Tuning a minibinder against dihydroanticapsin 7-dehydrogenase

The target, dihydroanticapsin 7-dehydrogenase from Bacteroidota: MSNPKVVIITGAAGGIGSATAHQFAGKGYNVTLCDIDFQGLSVLTGVLENKYGTDCLTLSGDLSDPVYLKSIIDKTAEKWGRIDVLVNNAAWRTIESMRTMQLDIWEKTLRICLTAPAFLTGWAAAVMEEKQTGGVIVNITSMMAERTSGTGSAYVAAKGALESLIKETAVTYGRSGIRIVGVAPGYIDTELSHDYVDQEGENISARLIEEVTDAVPLGRGGTPEEVAEAVFWLSSESASYITGTTLLVDGGFKPNFSKYSVKKQQFPDEF

The starting binder, 72 residues long: SVEADRLLRRIARLMRRLSEVVENGGSPEEIRRVLQQIEVVMAELKEVTEENGEEALYEIAVKPLVELLESI

A model of the two together, with the target as the first chain:
């Protein structure tokens, strides 16, 4: 039997994380699934085993705990003797500006969104170097690192720093055959975006979705599956010359500064 | 199917919510409301998985749900 490639996915119980796990499992990878959500991991593990016959290592814990964080690498290497892909997808944020930011919230955000991917990168890379297999590290960033709301100060700082770290670590590890890349999602449509109701009990989700996507040139949110496809492609041999850079998966949102509805009224034949 | 996968994620999130409500000393009324939501989504999952020939996915949700209910 071949020795299947191994992927580590943090935040695996979330929308993008679970779609990513499906993508790699469907390609025959062994998977390490990491999330604080034990129940979500249990369901995901069952689905991957049933659908693809996947060999899973499921590790529930808090990425801000350094013992748990190190165990992700150690237990993966112990189980399969290799690490081929690391997907740093877990994130945590609050909705607040620097007017109301608390130091402990700031530090927790940085630990989960910056420190965890930084050290998982270093430790995964050490395994890849020891085994001389090369590898790929994919960091899920955010378009908000460069196009912000004004209400995500710690998250924006962490994701901006992560963008710089992608470049730094790509330079560090390139001669070891390790590629390090980013994926910056825009608005990603989830099941939660379909459940909004107003004070009268009327479902207003369609109207809210339309308002959010009015600035998106493709006219919709992306899917977790569309992000997962980009992640897998970047990890593949088809992307063998791509390192030290971040791919926007945002439907054109970042370069666009105006709403479709306004442009349609002004230039109906152009939009 | 993508529909079944999305419903499975909703069920997993509701199970996490149930665990949190119990851990935080939530009232029987709060617990009942979350269980009612689970019941609705499980019924939808059953329909979708039967329509798509994916009945094993329904059973995958049942097992961790039963384990959670037995733990509380």
């Amino acid at each position: 039997m071949s020795n299947p490639k191994v992927v580590i996915i943090t935040g695996a119980a979330g929308g993008i994380g679970s779609a990513t796990a499906h993508q790699f499992a469907g390609k025959g990878y062994n998977v390490t699934l990491c999330d604080i959500d034990f129940q979500g991991l249990s369901v995901l593990t069952g689905v991957l085993e049933n659908k693809y016959g996947t060999d899973c290592l499921t590790l529930s814990g808090d990425l801000s705990d350094p013992v748990y964080l190190k165990s992700i690498i150690d237990k993966t290497a112990e189980k399969w003797g290799r690490i081929d892909v690391l997907v740093n997808n877990a994130a945590w944020r609050t909705i607040e500006s620097m007017r109301t930011m608390q130091l402990d919230i700031w530090e927790k955000t940085l630990r989960i969104c910056l420190t965890a991917p930084a050290f998982l990168t270093g430790w995964a890379a050490a395994v890849m170097e020891e085994k001389q297999t090369g590898g790929v590290i994919v960091n899920i960033t955010s378009m908000m690192a460069e196009r912000t709301s004004g209400t995500g100060s710690a998250y924006v700082a962490a994701k901006g720093a992560l963008e710089s770290l992608i470049k730094e670590t790509a330079v560090t590890y390139g001669r070891s055959g390790i590629r390090i890349v980013g994926v910056a999602p825009g608005y990603i449509d989830t099941e939660l975006s379909h459940d909004y109701v107003d004070q009268e009990g009327e479902n207003i989700s369609a109207r809210l979705i339309e308002e959010v996507t009015d600035a998106v040139p493709l006219g919709r949110g992306g899917t977790p599956e569309e992000v997962a496809e980009a992640v897998f492609w970047l990890s593949s041999e088809s992307a063998s010359y791509i390192t030290g850079t971040t791919l926007l998966v945002d439907g054109g949102f970042k370069p666009n500064f105006s709403k479709y509805s306004v442009k349609k009224q002004q230039f109906p034949d152009e939009f | 199917s993508v529909e079944a996968d999305r419903l499975l994620r909703r069920i997993a999130r509701l199970m996490r919510r149930l665990s949190e409500v119990v851990e935080n000393g939530g009232s029987p009324e709060e617990i009942r409301r979350v269980l009612q939501q689970i019941e609705v989504v499980m019924a939808e999952l059953k329909e979708v998985t039967e329509e798509n020939g994916e009945e094993a996915l329904y059973e995958i949700a049942v097992k961790p749900l039963v384990e959670l209910l037995e733990s509380i």

The target site is largely helical, comprising the stretch from Gln39 to Lys51, the region from Ala13 to His22, and residues including Asp37, Glu191, Asp195 and Glu225. All structures and binding outcomes here are computational predictions, not experimental measurements. Each design mutates the parent sequence, the best binder so far, and is compared with it. The starting binder has no reliable docking position.

1. Problem: What does p.Leu57Asp + p.Leu68Thr do to the starting binder? Solution: The calculation disfavors it. Both mutations replace helix 3 leucines with polar residues, but neither version docks convincingly, so no contacts explain the result. The parent stays.

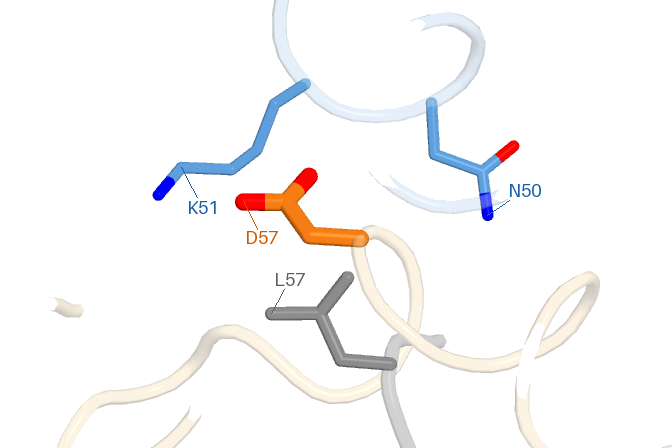
Binder p.Leu57Asp near target Asn50 and Lys51, with the old binder overlaid on the new pose, the old side chain gray, the new orange and target residues blue. Throughout, dashed lines are the polar contacts of just the one model drawn; only those that persist from model to model count as bonds in the text.

2. Problem: What about p.Leu57Asp + p.Leu68Thr + p.Ser71Lys? Solution: Predicted affinity decreases. With a positive charge added near the end of helix 3, the binder still finds no definite position, and the design is dropped.

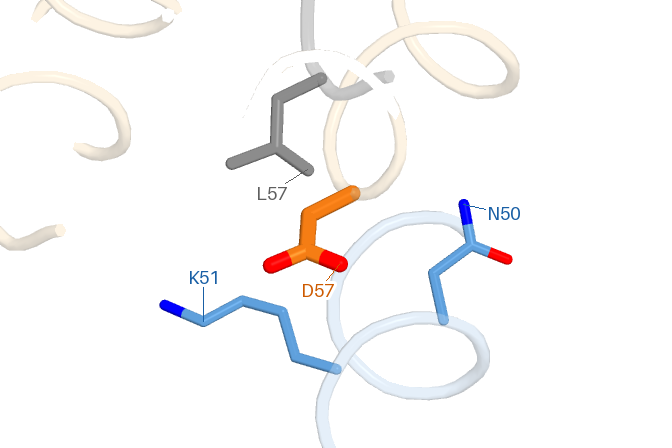
Binder p.Leu57Asp near target Asn50 and Lys51, with the old binder overlaid on the new pose.

3. Problem: How does p.Met15Val + p.Val34Ile + p.Ile60Thr fare? Solution: The predicted effect is negative. Each helix receives one mutation, yet docking remains uncertain and offers no explanation. The starting sequence remains the parent.

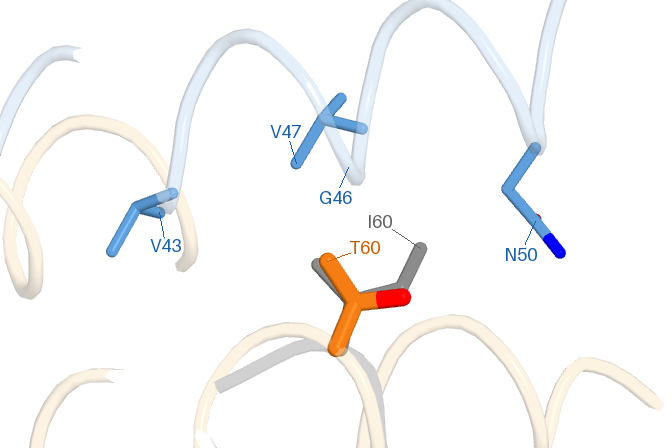
Binder p.Ile60Thr with target Val43, Gly46, Val47 and Asn50.

4. Problem: What follows from p.Arg10Lys + p.Pro28Glu + p.Pro64Ile? Solution: Predicted affinity increases, and this becomes the parent. A well-defined complex appears, with binder Lys10 in helix 1 forming a salt bridge to target Asp195, and binder Ile64 resting against target Ser42 and Val43. Replacing proline may regularize helix 3 while supplying a hydrophobic contact. Binder Glu28, in helix 2, makes no lasting contact. No mutation can be credited alone.

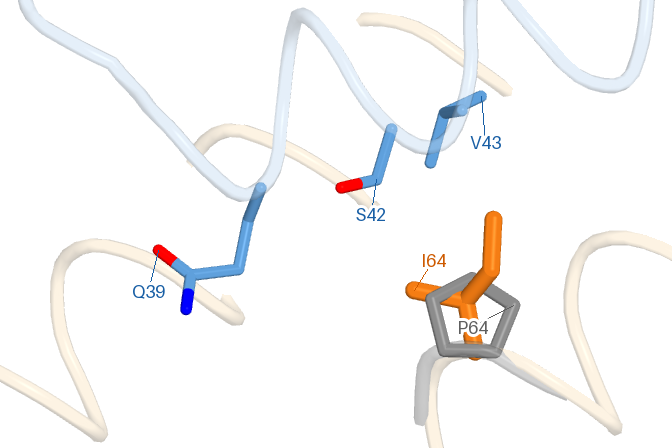
Binder p.Pro64Ile with target Gln39, Ser42 and Val43.

5. Problem: How does the new parent respond to p.Leu8Phe + p.Arg13Met + p.Leu57Phe? Solution: It is strongly disfavored by the calculation, and discarded. In the parent, Leu8 and Leu57 lie against target Val43 and Val47, respectively, while binder Arg13 touches target Leu192 and pairs with target Glu191. The mutant no longer docks reliably, perhaps because the rings crowd the valines or methionine cannot form the salt bridge.

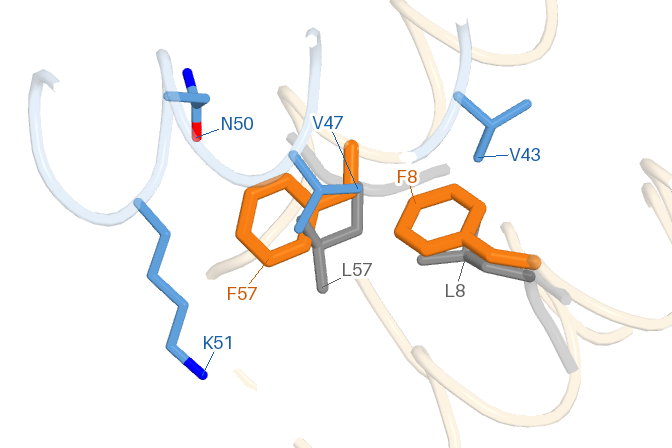
Binder p.Leu8Phe and p.Leu57Phe with target Val43, Val47, Asn50 and Lys51.

6. Problem: What happens with p.Leu8Gln + p.Arg9His, both in helix 1? Solution: Predicted affinity decreases sharply, so the parent stands. Its Arg9 touches target Gly15, hydrogen-bonds to target Ser18 and forms a salt bridge with target Glu191. Histidine, shorter and mostly neutral, probably cannot do all this, and glutamine puts a polar group where leucine meets target Val43. Docking becomes uncertain.

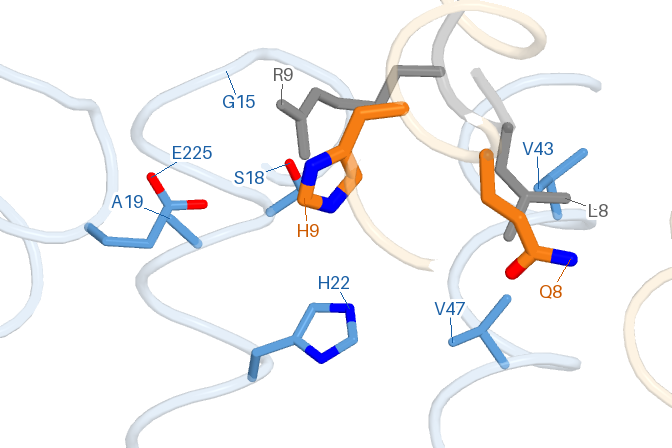
Binder p.Leu8Gln and p.Arg9His with target Gly15, Ser18, His22 and Val43.

7. Problem: Where does p.Arg16Tyr + p.Leu57Tyr + p.Ile60Gln lead? Solution: The predicted effect is strongly negative, and the design is set aside. The parent has Arg16 against target Asp37, Leu57 against target Val47, and Ile60 against target Gly46 and Asn50. The mutant has no dependable placement. Lost charge near the aspartate or an oversized ring at binder position 57 could be responsible.

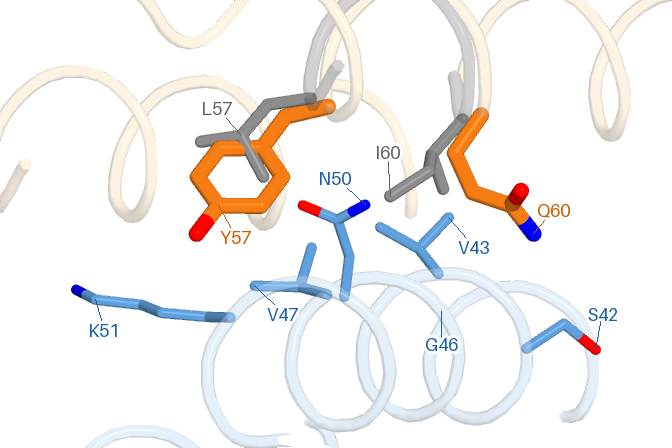
Binder p.Leu57Tyr and p.Ile60Gln with target Gly46, Val47 and Asn50.

8. Problem: What is the effect of p.Leu57Asp + p.Ile60Thr? Solution: The calculation favors it, and both mutations are kept. Binder Asp57 and Thr60 still touch target Val47 and Gly46, respectively, and each now hydrogen-bonds to target Asn50, as does the backbone of binder Ala56. Binder Arg6 loses its packing against target Glu191. Short polar side chains seem to suit the asparagine's amide. Both mutations appeared in disfavored designs earlier, but with different partners and a parent that did not dock reliably.

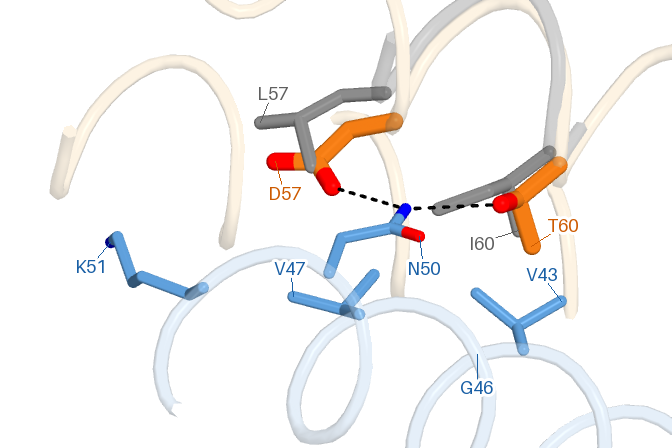
Binder p.Leu57Asp and p.Ile60Thr with target Gly46, Val47, Asn50 and Lys51.

9. Problem: What comes of p.Arg9Val + p.Ala12Tyr + p.Leu68Gln? Solution: Predicted affinity decreases steeply, and nothing is carried forward. The complex becomes ill-defined. Valine cannot reproduce arginine's bonds to target Ser18 and Glu191, and tyrosine may not fit where binder Ala12 grazes target Gln39, Gly40 and Val43. The replaced Leu68 only brushes target Gln39.

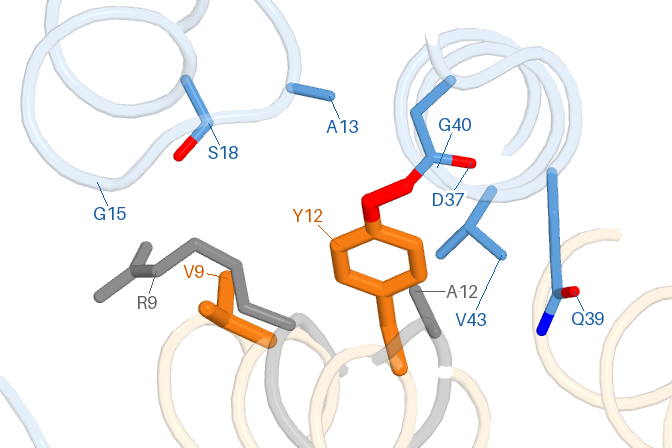
Binder p.Arg9Val and p.Ala12Tyr with target Ser18, Gln39, Gly40 and Val43.

10. Problem: How does p.Ile11Ala + p.Leu68Thr compare? Solution: The predicted effect is positive, giving a new parent. Binder position 11 makes no steady contact either way, and Thr68, like leucine, only skims target Gln39. Elsewhere, binder Leu8 gains contact with target Val47, and binder Ile64 with target Gln39. The smaller side chains may let the helices settle differently.

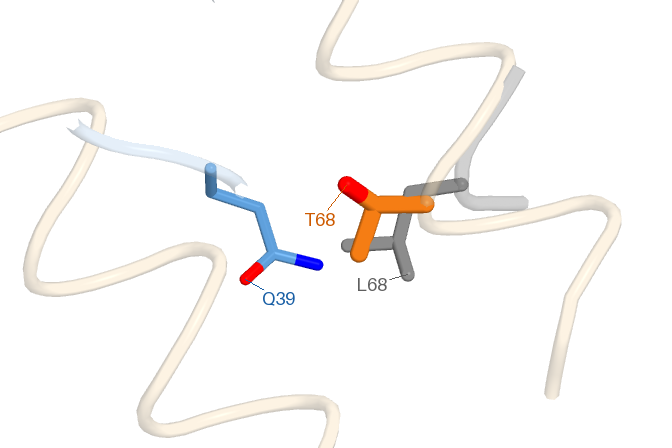
Binder p.Leu68Thr beside target Gln39.

11. Problem: What does p.Asp5Gly + p.Arg6Ala + p.Ala56Glu change? Solution: The calculation heavily disfavors it, leaving the parent in place. Binder positions 5 and 6 lose their salt bridges to target Lys51 and Asp189, respectively, and position 6 also loses a hydrogen bond to that aspartate's backbone. Binder Glu56 keeps alanine's contacts with target Asn50, but binder Glu54 no longer pairs with target Lys51. Lost charge pairing is a plausible cause, and glycine may also loosen helix 1.

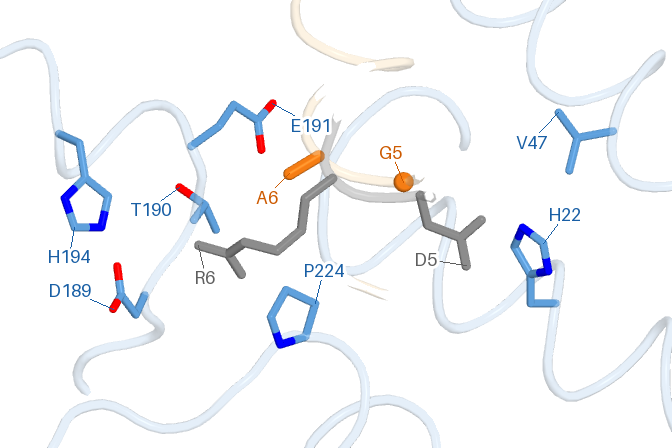
Binder p.Asp5Gly and p.Arg6Ala with target His22, Asp189 and Glu191.

12. Problem: And p.Met15Val + p.Glu44Arg + p.Glu47Ala? Solution: Predicted affinity is essentially unchanged, so the parent is retained. Binder Val15 meets target Gln39 as methionine does, while binder positions 44 and 47, in helix 2, make no persistent contact. Other shifts may cancel: binder Arg16 gains a salt bridge to target Asp37, while binder Glu54 loses its bridge to target Lys51.

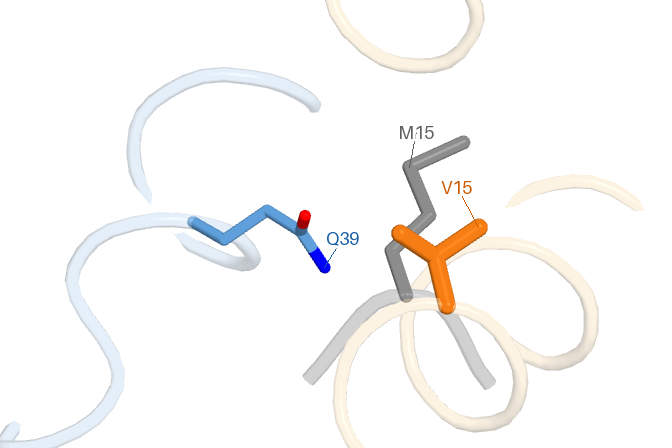
Binder p.Met15Val beside target Gln39.

13. Problem: What results from p.Val2Pro + p.Ser19Gln + p.Leu35Arg? Solution: Predicted affinity increases, and these mutations join the parent. Binder Pro2 rests on target Glu225, as valine does, at the start of helix 1, where proline is usually tolerated. Binder Gln19 and Arg35 have no stable target contact. Binder Arg16 gains a salt bridge with target Asp37, while binder Asp5 trades target Lys51 for His22. These mixed changes do not clearly explain the gain.

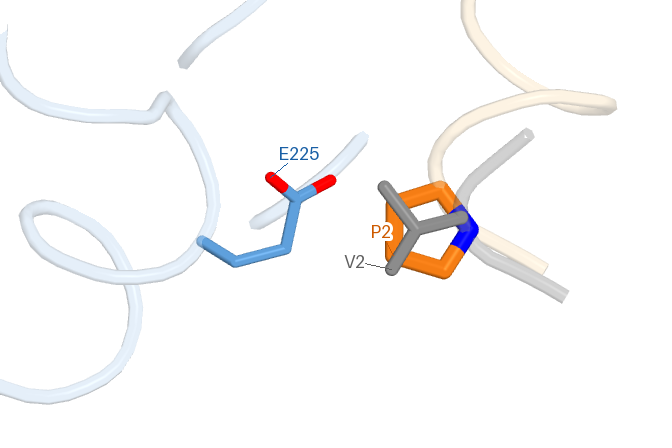
Binder p.Val2Pro beside target Glu225.

14. Problem: How does p.Met15Thr + p.Thr68Leu perform? Solution: The predicted effect is about neutral, and the parent stays. Around target Gln39, binder position 15 loses its packing, and binder Leu68 keeps contact but lacks the hydrogen bond threonine now makes. Binder Gln19 forms one instead, possibly compensating.

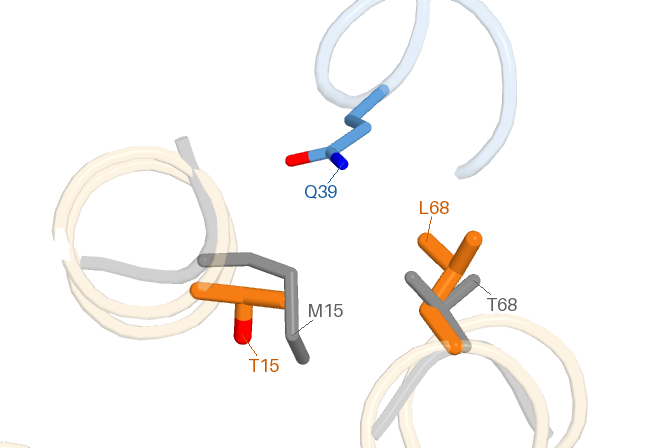
Binder p.Met15Thr and p.Thr68Leu around target Gln39.

Design 13 is the best overall, with a confidently modelled interface and predicted binding far better than the start: SPEADRLLRKAARLMRRLQEVVENGGSEEEIRRVRQQIEVVMAELKEVTEENGEEADYETAVKILVETLESI

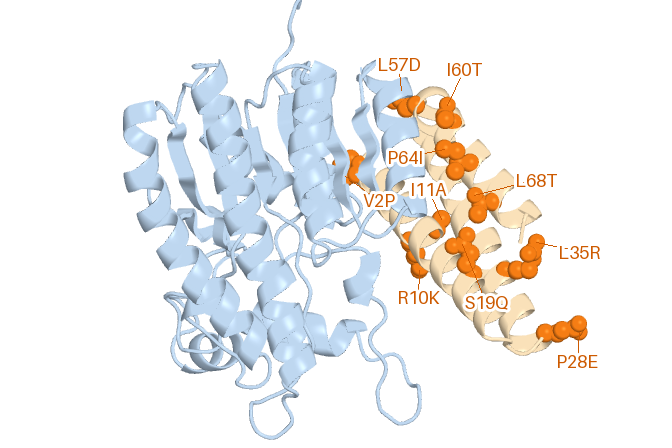
The final complex, with the target pale blue, the binder pale orange and side chains that differ from the start as orange spheres.

The predictions favor an interface carried by binder helices 1 and 3. Helix 1 needs long, positive side chains: Arg9 for target Ser18 and Glu191, Arg13 for target Asp195, and Arg16 for target Asp37, with binder Arg6 and Lys10 also against target Glu191. Aliphatic binder residues Leu8, Ala61, Ile64 and Leu65 cover target Val43, and binder Tyr58 covers target Val47. Short polar residues are favored at binder positions 57 and 60, where Asp57 ends up against target Lys51 and Thr60 hydrogen-bonds to target Asn50. Binder positions 15 and 68, beside target Gln39, appear more permissive.

The calculations argue against removing helix 1's charges, placing aromatic rings at binder positions 8, 12 or 57, or keeping proline at 64. All these changes were tested in combinations, so each preference is an inference.